# Mutating a minibinder against a Leptospira glyoxalase-like protein

The target is a glyoxalase-like domain protein from Leptospira. Its site comprises a helix, a strand and the adjoining loops.

Target sequence: MIQFYASNFQSTDCTVSANLYSELFGFKIVVNSGTHSELLCSNKKGILIFSKESKNCPVSPGTLTFRIDKEEWDDFKTILFSRGFIMEVQDSRYVSVLDPWKNRIWFYFS

Starting 93-residue binder: MILGKLLLSASAENIEVRVEIVVGEGWSFVEVEAYDENGENLYAAARRYDGKPSAEEAREAIEDNVEELGGIPPEIAAMLIQKFAVRSEEVLN

This is the structural model for those sequences.
Amino acid sequence: MIQFYASNFQSTDCTVSANLYSELFGFKIVVNSGTHSELLCSNKKGILIFSKESKNCPVSPGTLTFRIDKEEWDDFKTILFSRGFIMEVQDSRYVSVLDPWKNRIWFYFS
Amino acid sequence: MILGKLLLSASAENIEVRVEIVVGEGWSFVEVEAYDENGENLYAAARRYDGKPSAEEAREAIEDNVEELGGIPPEIAAMLIQKFAVRSEEVLN
């Protein structure tokens, strides 16, 4: 039986990425090393994996969508900018950002 | 840590555009937001820097971010640039 397990993001240092996402999003780190890390997302419905690209482990930037209350966005945006995220165009329903490793996160304003 | 903040706005044709420039320790951003006549945020675009931008870099970011939004009356960017020129030293000096 095939079941969804995780989404993959790329990183150059998976410990740094895991610590950053744990600090920013409150995800719990469950595996942590420089070449591979895994975080349990705050709703416990999924795992986010960071992988360092190598010849035997090819990876590419990932894309995920998270939900955020729109009234929380202005403060969170400033925090993201302070940690090296880049904002792409925002509209009334969504905004996308790139993390320091070029992974893309869409925030859905709910 | 935030070291400085500048807020500007301009309106034309029932659209208000707001600019926020924030300078922190080793980072900064220039953001442009468009609002309709009811005060609803329609669009935003931003540019981040590793450190404090020059006044010319910030001016260019305002212009580029307004253009990226699309559909913004062209006089709004000119008004924002004029206001930026008057007040830029509040955050960039």
């Amino acid at each position: 039986m095939i079941q969804f397990y995780a989404s993959n993001f790329q990183s150059t240092d998976c410990t740094v990425s895991a610590n950053l996402y744990s600090e920013l999003f409150g995800f719990k780190i469950v595996v942590n090393s420089g070449t591979h890390s895994e975080l349990l997302c705050s709703n416990k419905k999924g795992i986010l994996i960071f992988s360092k690209e190598s010849k035997n482990c090819p990876v590419s930037p990932g894309t995920l969508t998270f939900r955020i209350d729109k009234e929380e966005w202005d403060d969170f945006k400033t925090i993201l900018f302070s940690r090296g995220f880049i904002m792409e165009v925002q509209d009334s329903r969504y905004v996308s950002v790139l993390d320091p490793w070029k992974n893309r996160i869409w925030f859905y304003f709910s | 840590m935030i070291l400085g903040k500048l807020l500007l706005s301009a309106s034309a044709e029932n659209i208000e555009v707001r600019v926020e420039i924030v300078v922190g320790e080793g980072w900064s951003f220039v953001e442009v937001e468009a609002y309709d006549e009811n005060g609803e945020n329609l669009y935003a675009a931003a540019r981040r820097y590793d450190g404090k931008p020059s006044a010319e870099e910030a001016r260019e970011a305002i212009e580029d971010n307004v253009e990226e939004l699309g559909g913004i009356p062209p006089e709004i960017a000119a008004m924002l640039i004029q206001k930026f020129a008057v007040r830029s030293e509040e955050v960039l000096n």

The target's helix presents Asp74, Lys77, Thr78, Phe81 and Ser82, and its strand includes Met87 to Gln90. The binder faces them mainly with its third and fourth strands.

All structures and changes in binding here are computed, not measured. Each trial makes one mutation in the template, the best binder so far, and only an improvement is carried forward.

## Trial 1: E33L

In what direction, if any, would E33L move binding?

Result: Downward, by prediction. On binder strand 3, Glu33 forms a salt bridge with target Lys77 and lies near target Asp74. With leucine, no reliable pose emerges, suggesting that a nonpolar side chain suits this charged patch poorly.

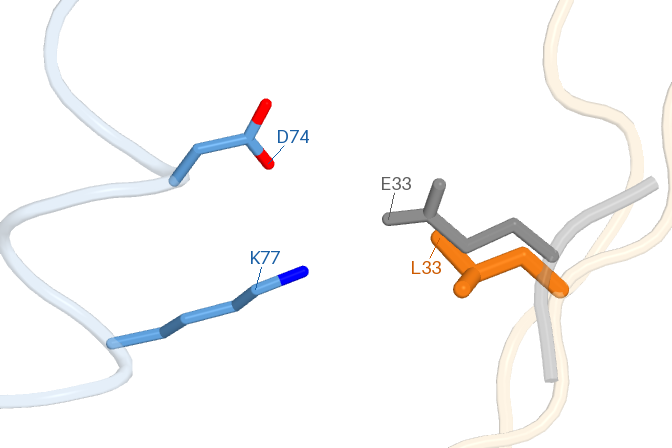
E33L beside target Asp74 and Lys77, with the old side chain gray, the new one orange and target residues blue. The close-ups each come from a single predicted structure, whose polar contacts are dashed; the text counts only contacts that most of the models share.

## Trial 2: A45L

True or false: A45L would boost affinity for the target?

Result: False; predicted affinity stays level. Ala45, on binder strand 4, grazes target Met87. Leucine also reaches target Glu88 and Val89, apparently too lightly to matter.

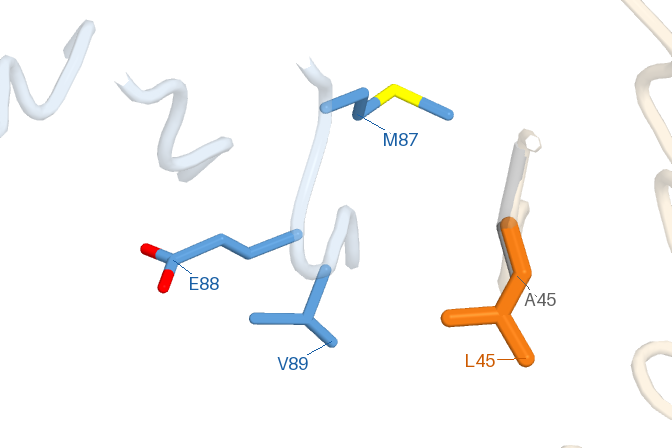
A45L with target Met87, Glu88 and Val89.

## Trial 3: E31Q

Would E31Q disrupt binding?

Result: Yes, modelled binding weakens. Glu31, on binder strand 3, rests against target Lys77 and Met87 and forms a salt bridge with the lysine. Glutamine is similar in size but neutral, and it leaves the pose uncertain, so the charge probably matters.

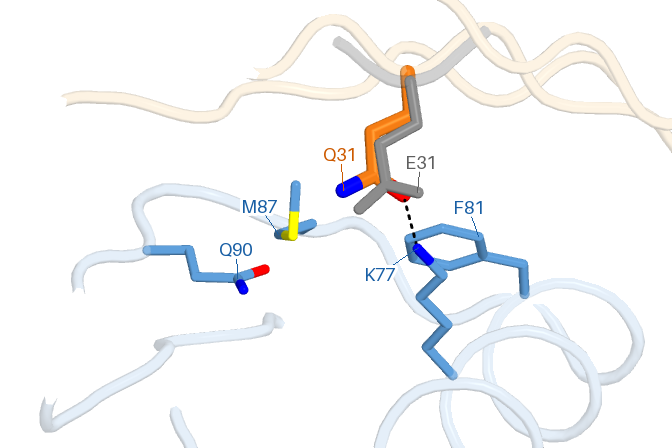
E31Q with target Lys77, Phe81, Met87 and Gln90.

## Trial 4: E31N

Can you tell whether E31N damages the interface?

Result: Yes, binding is expected to suffer. Asparagine, neutral and shorter, also yields no dependable pose, again pointing to the salt bridge with target Lys77.

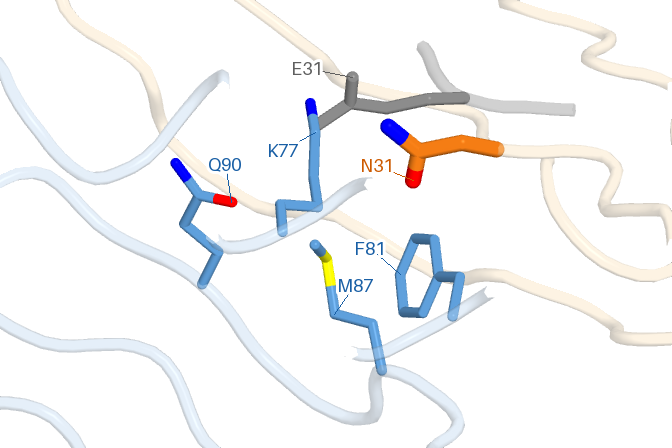
E31N with target Lys77, Phe81, Met87 and Gln90.

## Trial 5: F29S

Which way, if any, would F29S move binding?

Result: Downward, in the model. Phe29, on binder strand 3, lies against Thr78 and Phe81 of the target helix. Small, polar serine leaves the binder's placement unsettled, plausibly because it cannot cover that surface.

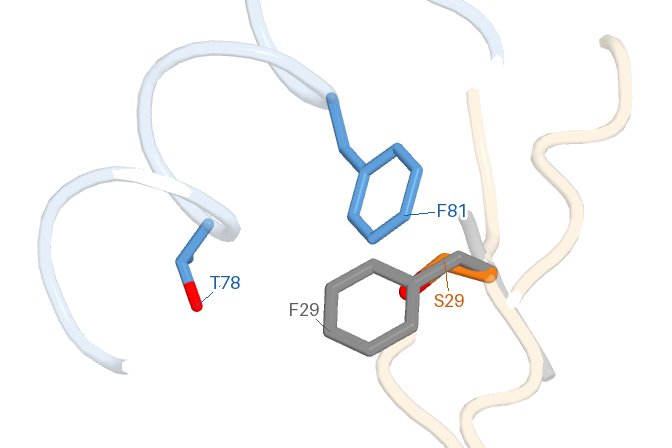
F29S, laid onto the template's pose, with target Thr78 and Phe81.

## Trial 6: Y43K

True or false: Y43K would raise affinity?

Result: True, predicted affinity rises sharply, and this variant becomes the template. Tyr43, on binder strand 4, leans on target Asp91, whereas lysine only brushes target Gln90 and Asp91. A positive charge near the aspartate may help, but these light contacts do not explain so large a gain.

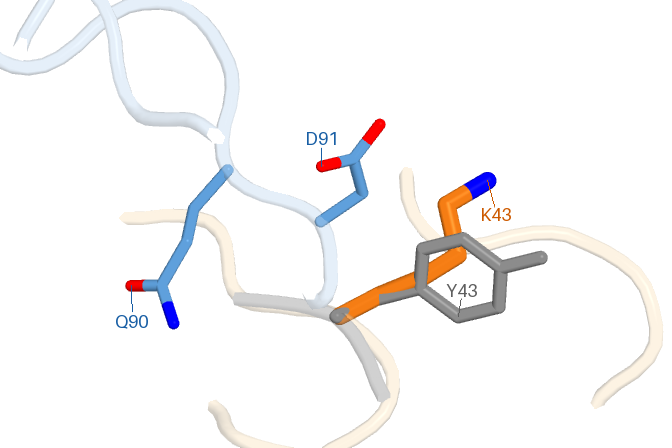
Y43K with target Gln90 and Asp91.

## Trial 7: R48W

Would R48W disrupt binding?

Result: Yes, computed binding is severely disrupted. Arg48, on binder strand 4, hydrogen-bonds to the backbone of target Phe81 and nestles against that residue and target Gly84. Tryptophan gives no convincing pose; its rigid rings probably cannot reproduce this fit at the helix end.

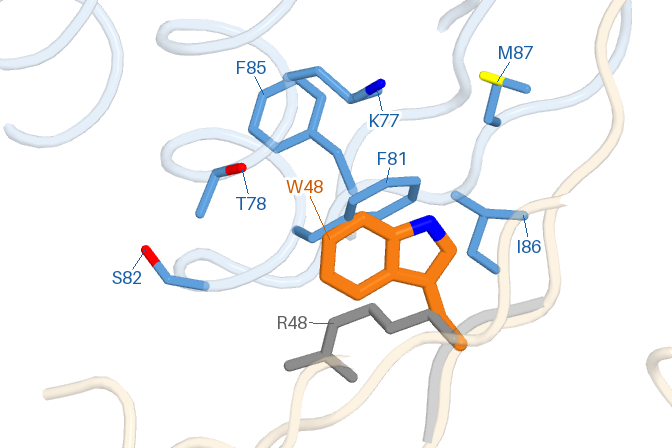
R48W, laid onto the template's pose, with target Phe81, Ser82, Phe85 and their neighbors.

## Trial 8: F29T

Can you tell whether F29T harms the interface?

Result: Yes, predicted binding suffers badly. The pose becomes unreliable, and threonine's methyl group seems a poor substitute for an aromatic ring against target Thr78 and Phe81.

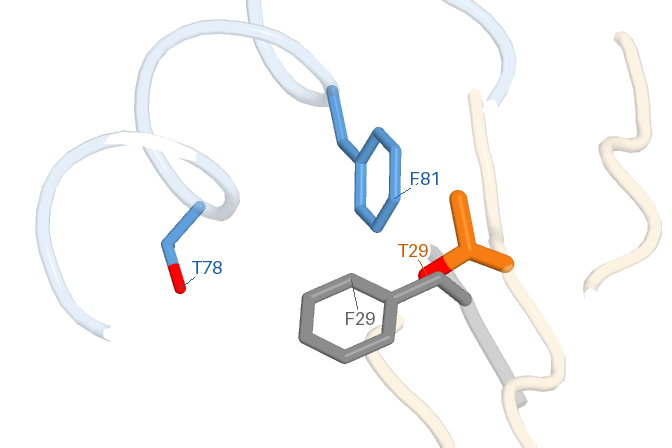
F29T with target Thr78 and Phe81.

## Trial 9: R48K

In what direction, if any, would R48K shift binding?

Result: Steeply downward, by prediction. Lysine keeps the positive charge, yet no clear pose remains. The fit against target Phe81 and Gly84 likely depends on arginine's reach and its flat, hydrogen-bonding guanidinium group.

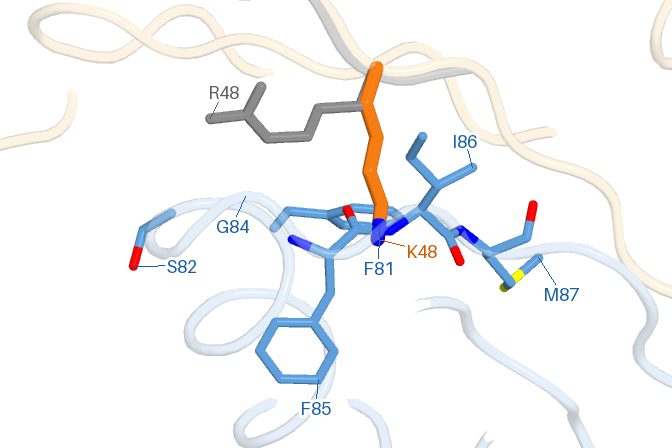
R48K, laid onto the template's pose, with target Phe81, Gly84 and their neighbors.

## Trial 10: E68Q

True or false: E68Q would boost affinity?

Result: True, modelled affinity goes up, and E68Q joins the template. Glu68, on binder helix 1, hardly meets target Glu88, while glutamine hydrogen-bonds to that residue's backbone. An amide can donate a hydrogen bond where a carboxylate cannot, and removing a negative charge near another may also help.

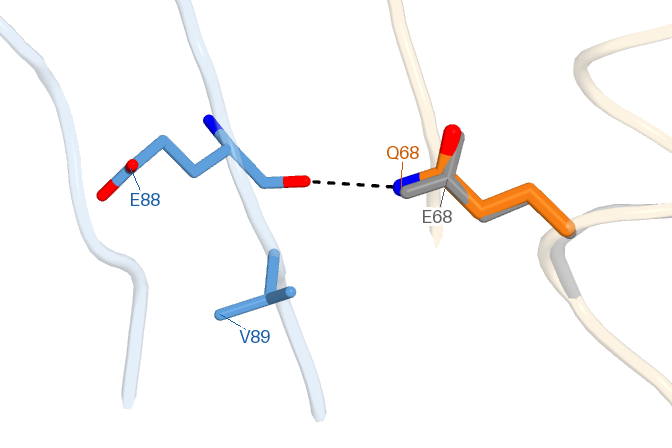
E68Q with target Glu88 and Val89.

## Trial 11: W27M

Would W27M disturb binding?

Result: Yes, predicted binding falls greatly. Trp27, on binder strand 3, covers target Thr78 and Ser82. Methionine is also hydrophobic but leaves the pose in doubt, suggesting that the broad ring matters.

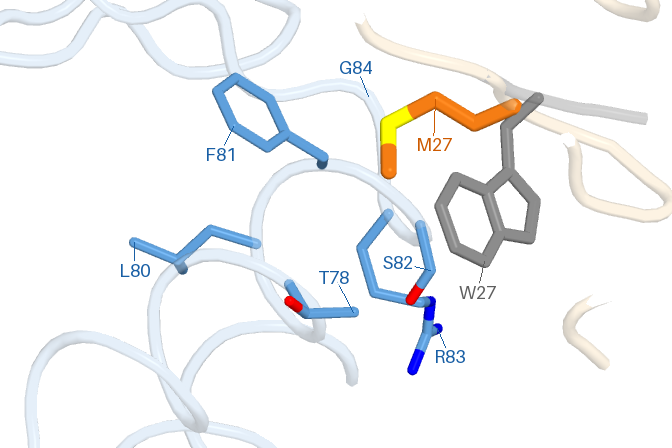
W27M, laid onto the template's pose, with target Thr78, Ser82 and their neighbors.

## Trial 12: P74K

Can you say whether P74K damages the interface?

Result: Binding is expected to hold. At this position on binder helix 2, neither proline nor lysine makes lasting contact with the target. The template keeps proline.

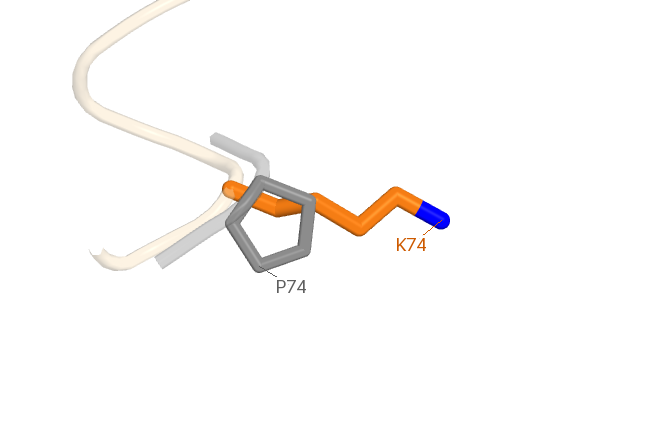
P74K, with no target residue close enough to draw.

## Trial 13: F29D

Which way, if any, would F29D move binding?

Result: Far downward, in the model. No trustworthy pose survives. Aspartate removes the ring that meets target Thr78 and Phe81, and its charge is probably costly to bury there.

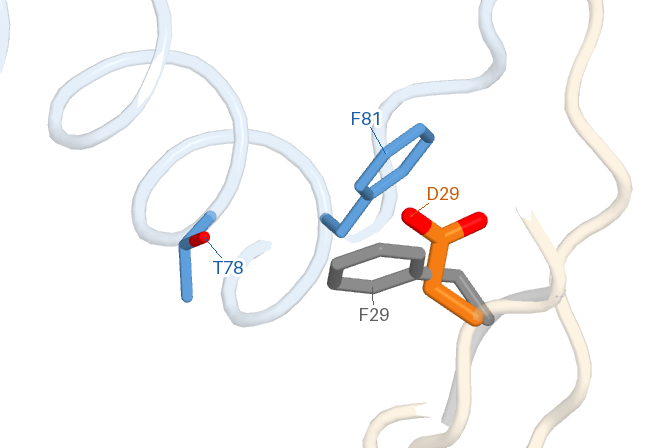
F29D, laid onto the template's pose, with target Thr78 and Phe81.

## Trial 14: L7E

True or false: L7E would increase affinity?

Result: False; computed affinity stays about level. On binder strand 1, neither Leu7 nor its replacement consistently touches the target, which likely explains the tolerance.

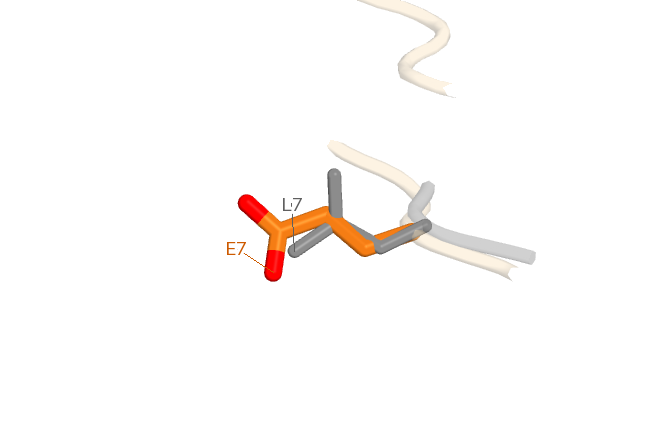
L7E, with no target residue near enough to show.

## Trial 15: E33K

Would E33K disrupt binding?

Result: No, it enhances predicted binding and enters the template. Binder Glu33 pairs with target Lys77 but sits near the like charge of target Asp74. Lysine reverses this, pairing with Asp74 while lying near Lys77.

Target Lys77 meanwhile gains a salt bridge with binder Glu20 and contact with binder Phe29, although binder Glu31 now lies close to target Asp74. The new attractions appear to outweigh the repulsions. Taken with E33L, this suggests that the position needs a charge able to pair with one of the two target residues.

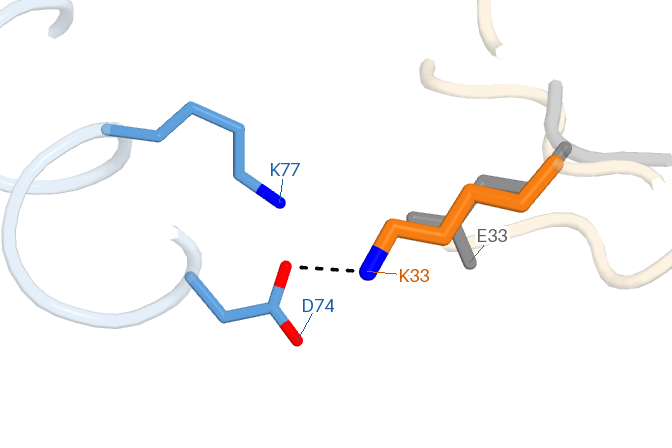
E33K with target Asp74 and Lys77.

## Trial 16: A44Q

Can you tell whether A44Q hurts the interface?

Result: Yes, modelled binding suffers heavily. Ala44, on binder strand 4, sits snugly against target Gln90, and their backbones share a hydrogen bond. Glutamine keeps that bond but loses the packing.

Hydrogen bonds also disappear between binder Asn41 and target Gln90, and between binder Gln68 and target Glu88, with Gln68 resting on target Val89 instead. The larger side chain probably crowds the paired strands.

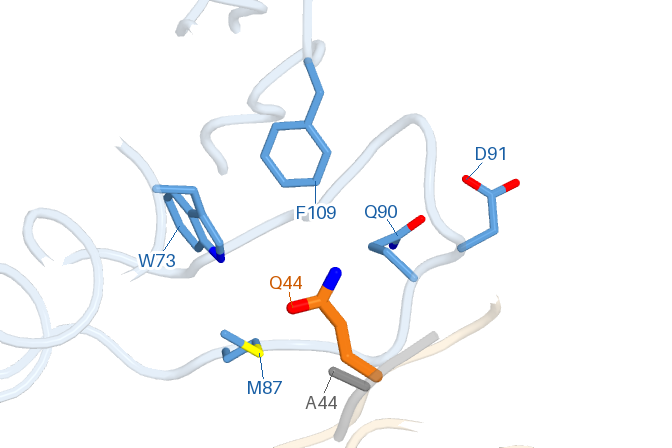
A44Q with target Trp73, Met87, Gln90, Asp91 and Phe109.

## Trial 17: E31Y

In what direction, if any, would E31Y move binding?

Result: Sharply downward, by prediction. Binder Glu31 still pairs with target Lys77, despite the nearby target Asp74. Tyrosine gives no credible pose, presumably because its bulk cannot replace the salt bridge.

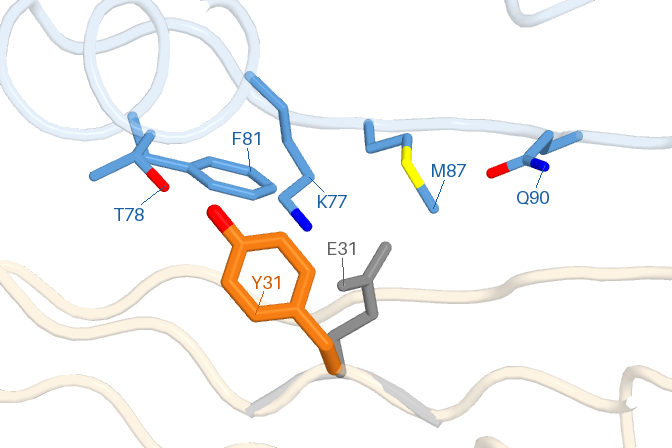
E31Y, laid onto the template's pose, with target Lys77, Phe81, Met87 and their neighbors.

## Trial 18: E31K

True or false: E31K would boost affinity?

Result: False; predicted affinity drops steeply. The binder can no longer be placed reliably. Lysine likely turns attraction to target Lys77 into repulsion, outweighing any relief near target Asp74.

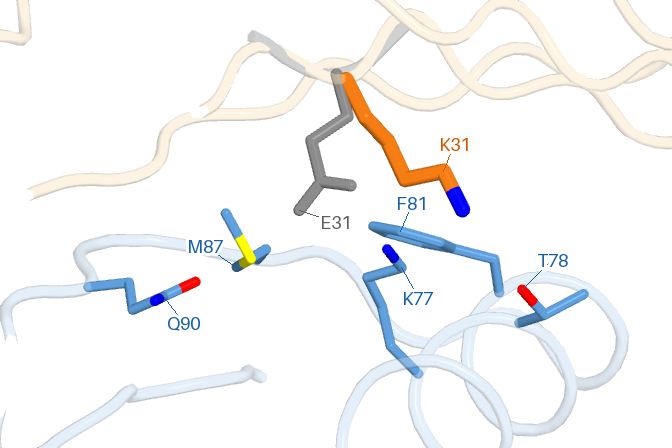
E31K, laid onto the template's pose, with target Lys77, Phe81, Met87 and their neighbors.

## What this target wants

The best design carries Y43K, E68Q and E33K. It has a confidently modelled interface and is predicted to bind far better than the start.

Final sequence: MILGKLLLSASAENIEVRVEIVVGEGWSFVEVKAYDENGENLKAAARRYDGKPSAEEAREAIEDNVEQLGGIPPEIAAMLIQKFAVRSEEVLN

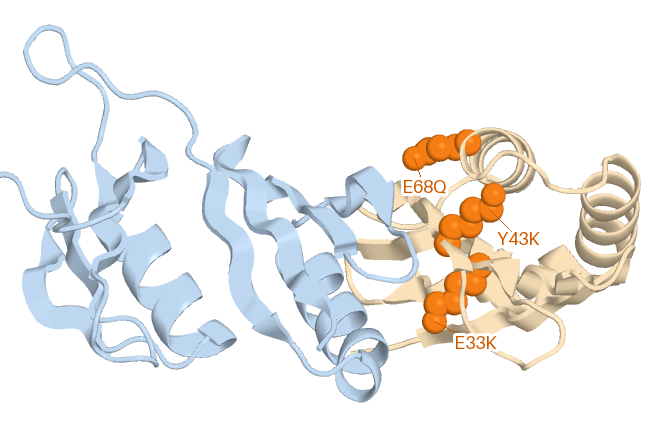
The final complex, with the target pale blue, the binder pale orange and side chains differing from the start as orange spheres.

Along the target helix, the predictions favor large aromatic side chains at binder positions 27 and 29, covering target Thr78, Phe81 and Ser82. They also favor arginine at binder position 48, bonded to the backbone of target Phe81. Charge preferences are local: binder position 31 does best with glutamate, facing target Lys77, and position 33 with lysine, facing target Asp74.

Along the target strand and the following loop, binder Ala44 and Leu42 pair backbones with target Gln90 and Ser92. Here the predictions favor a small side chain at binder position 44, lysine over tyrosine at 43, and glutamine at 68 to reach the backbone of target Glu88.

They argue against small polar residues at binder position 29, neutral or positive ones at 31, leucine at 33 and added bulk at 44. Even substitutes of similar chemistry, methionine at 27 and lysine at 48, fare poorly. The mutations tried at binder positions 7, 45 and 74, which touch the target lightly or not steadily, make little predicted difference.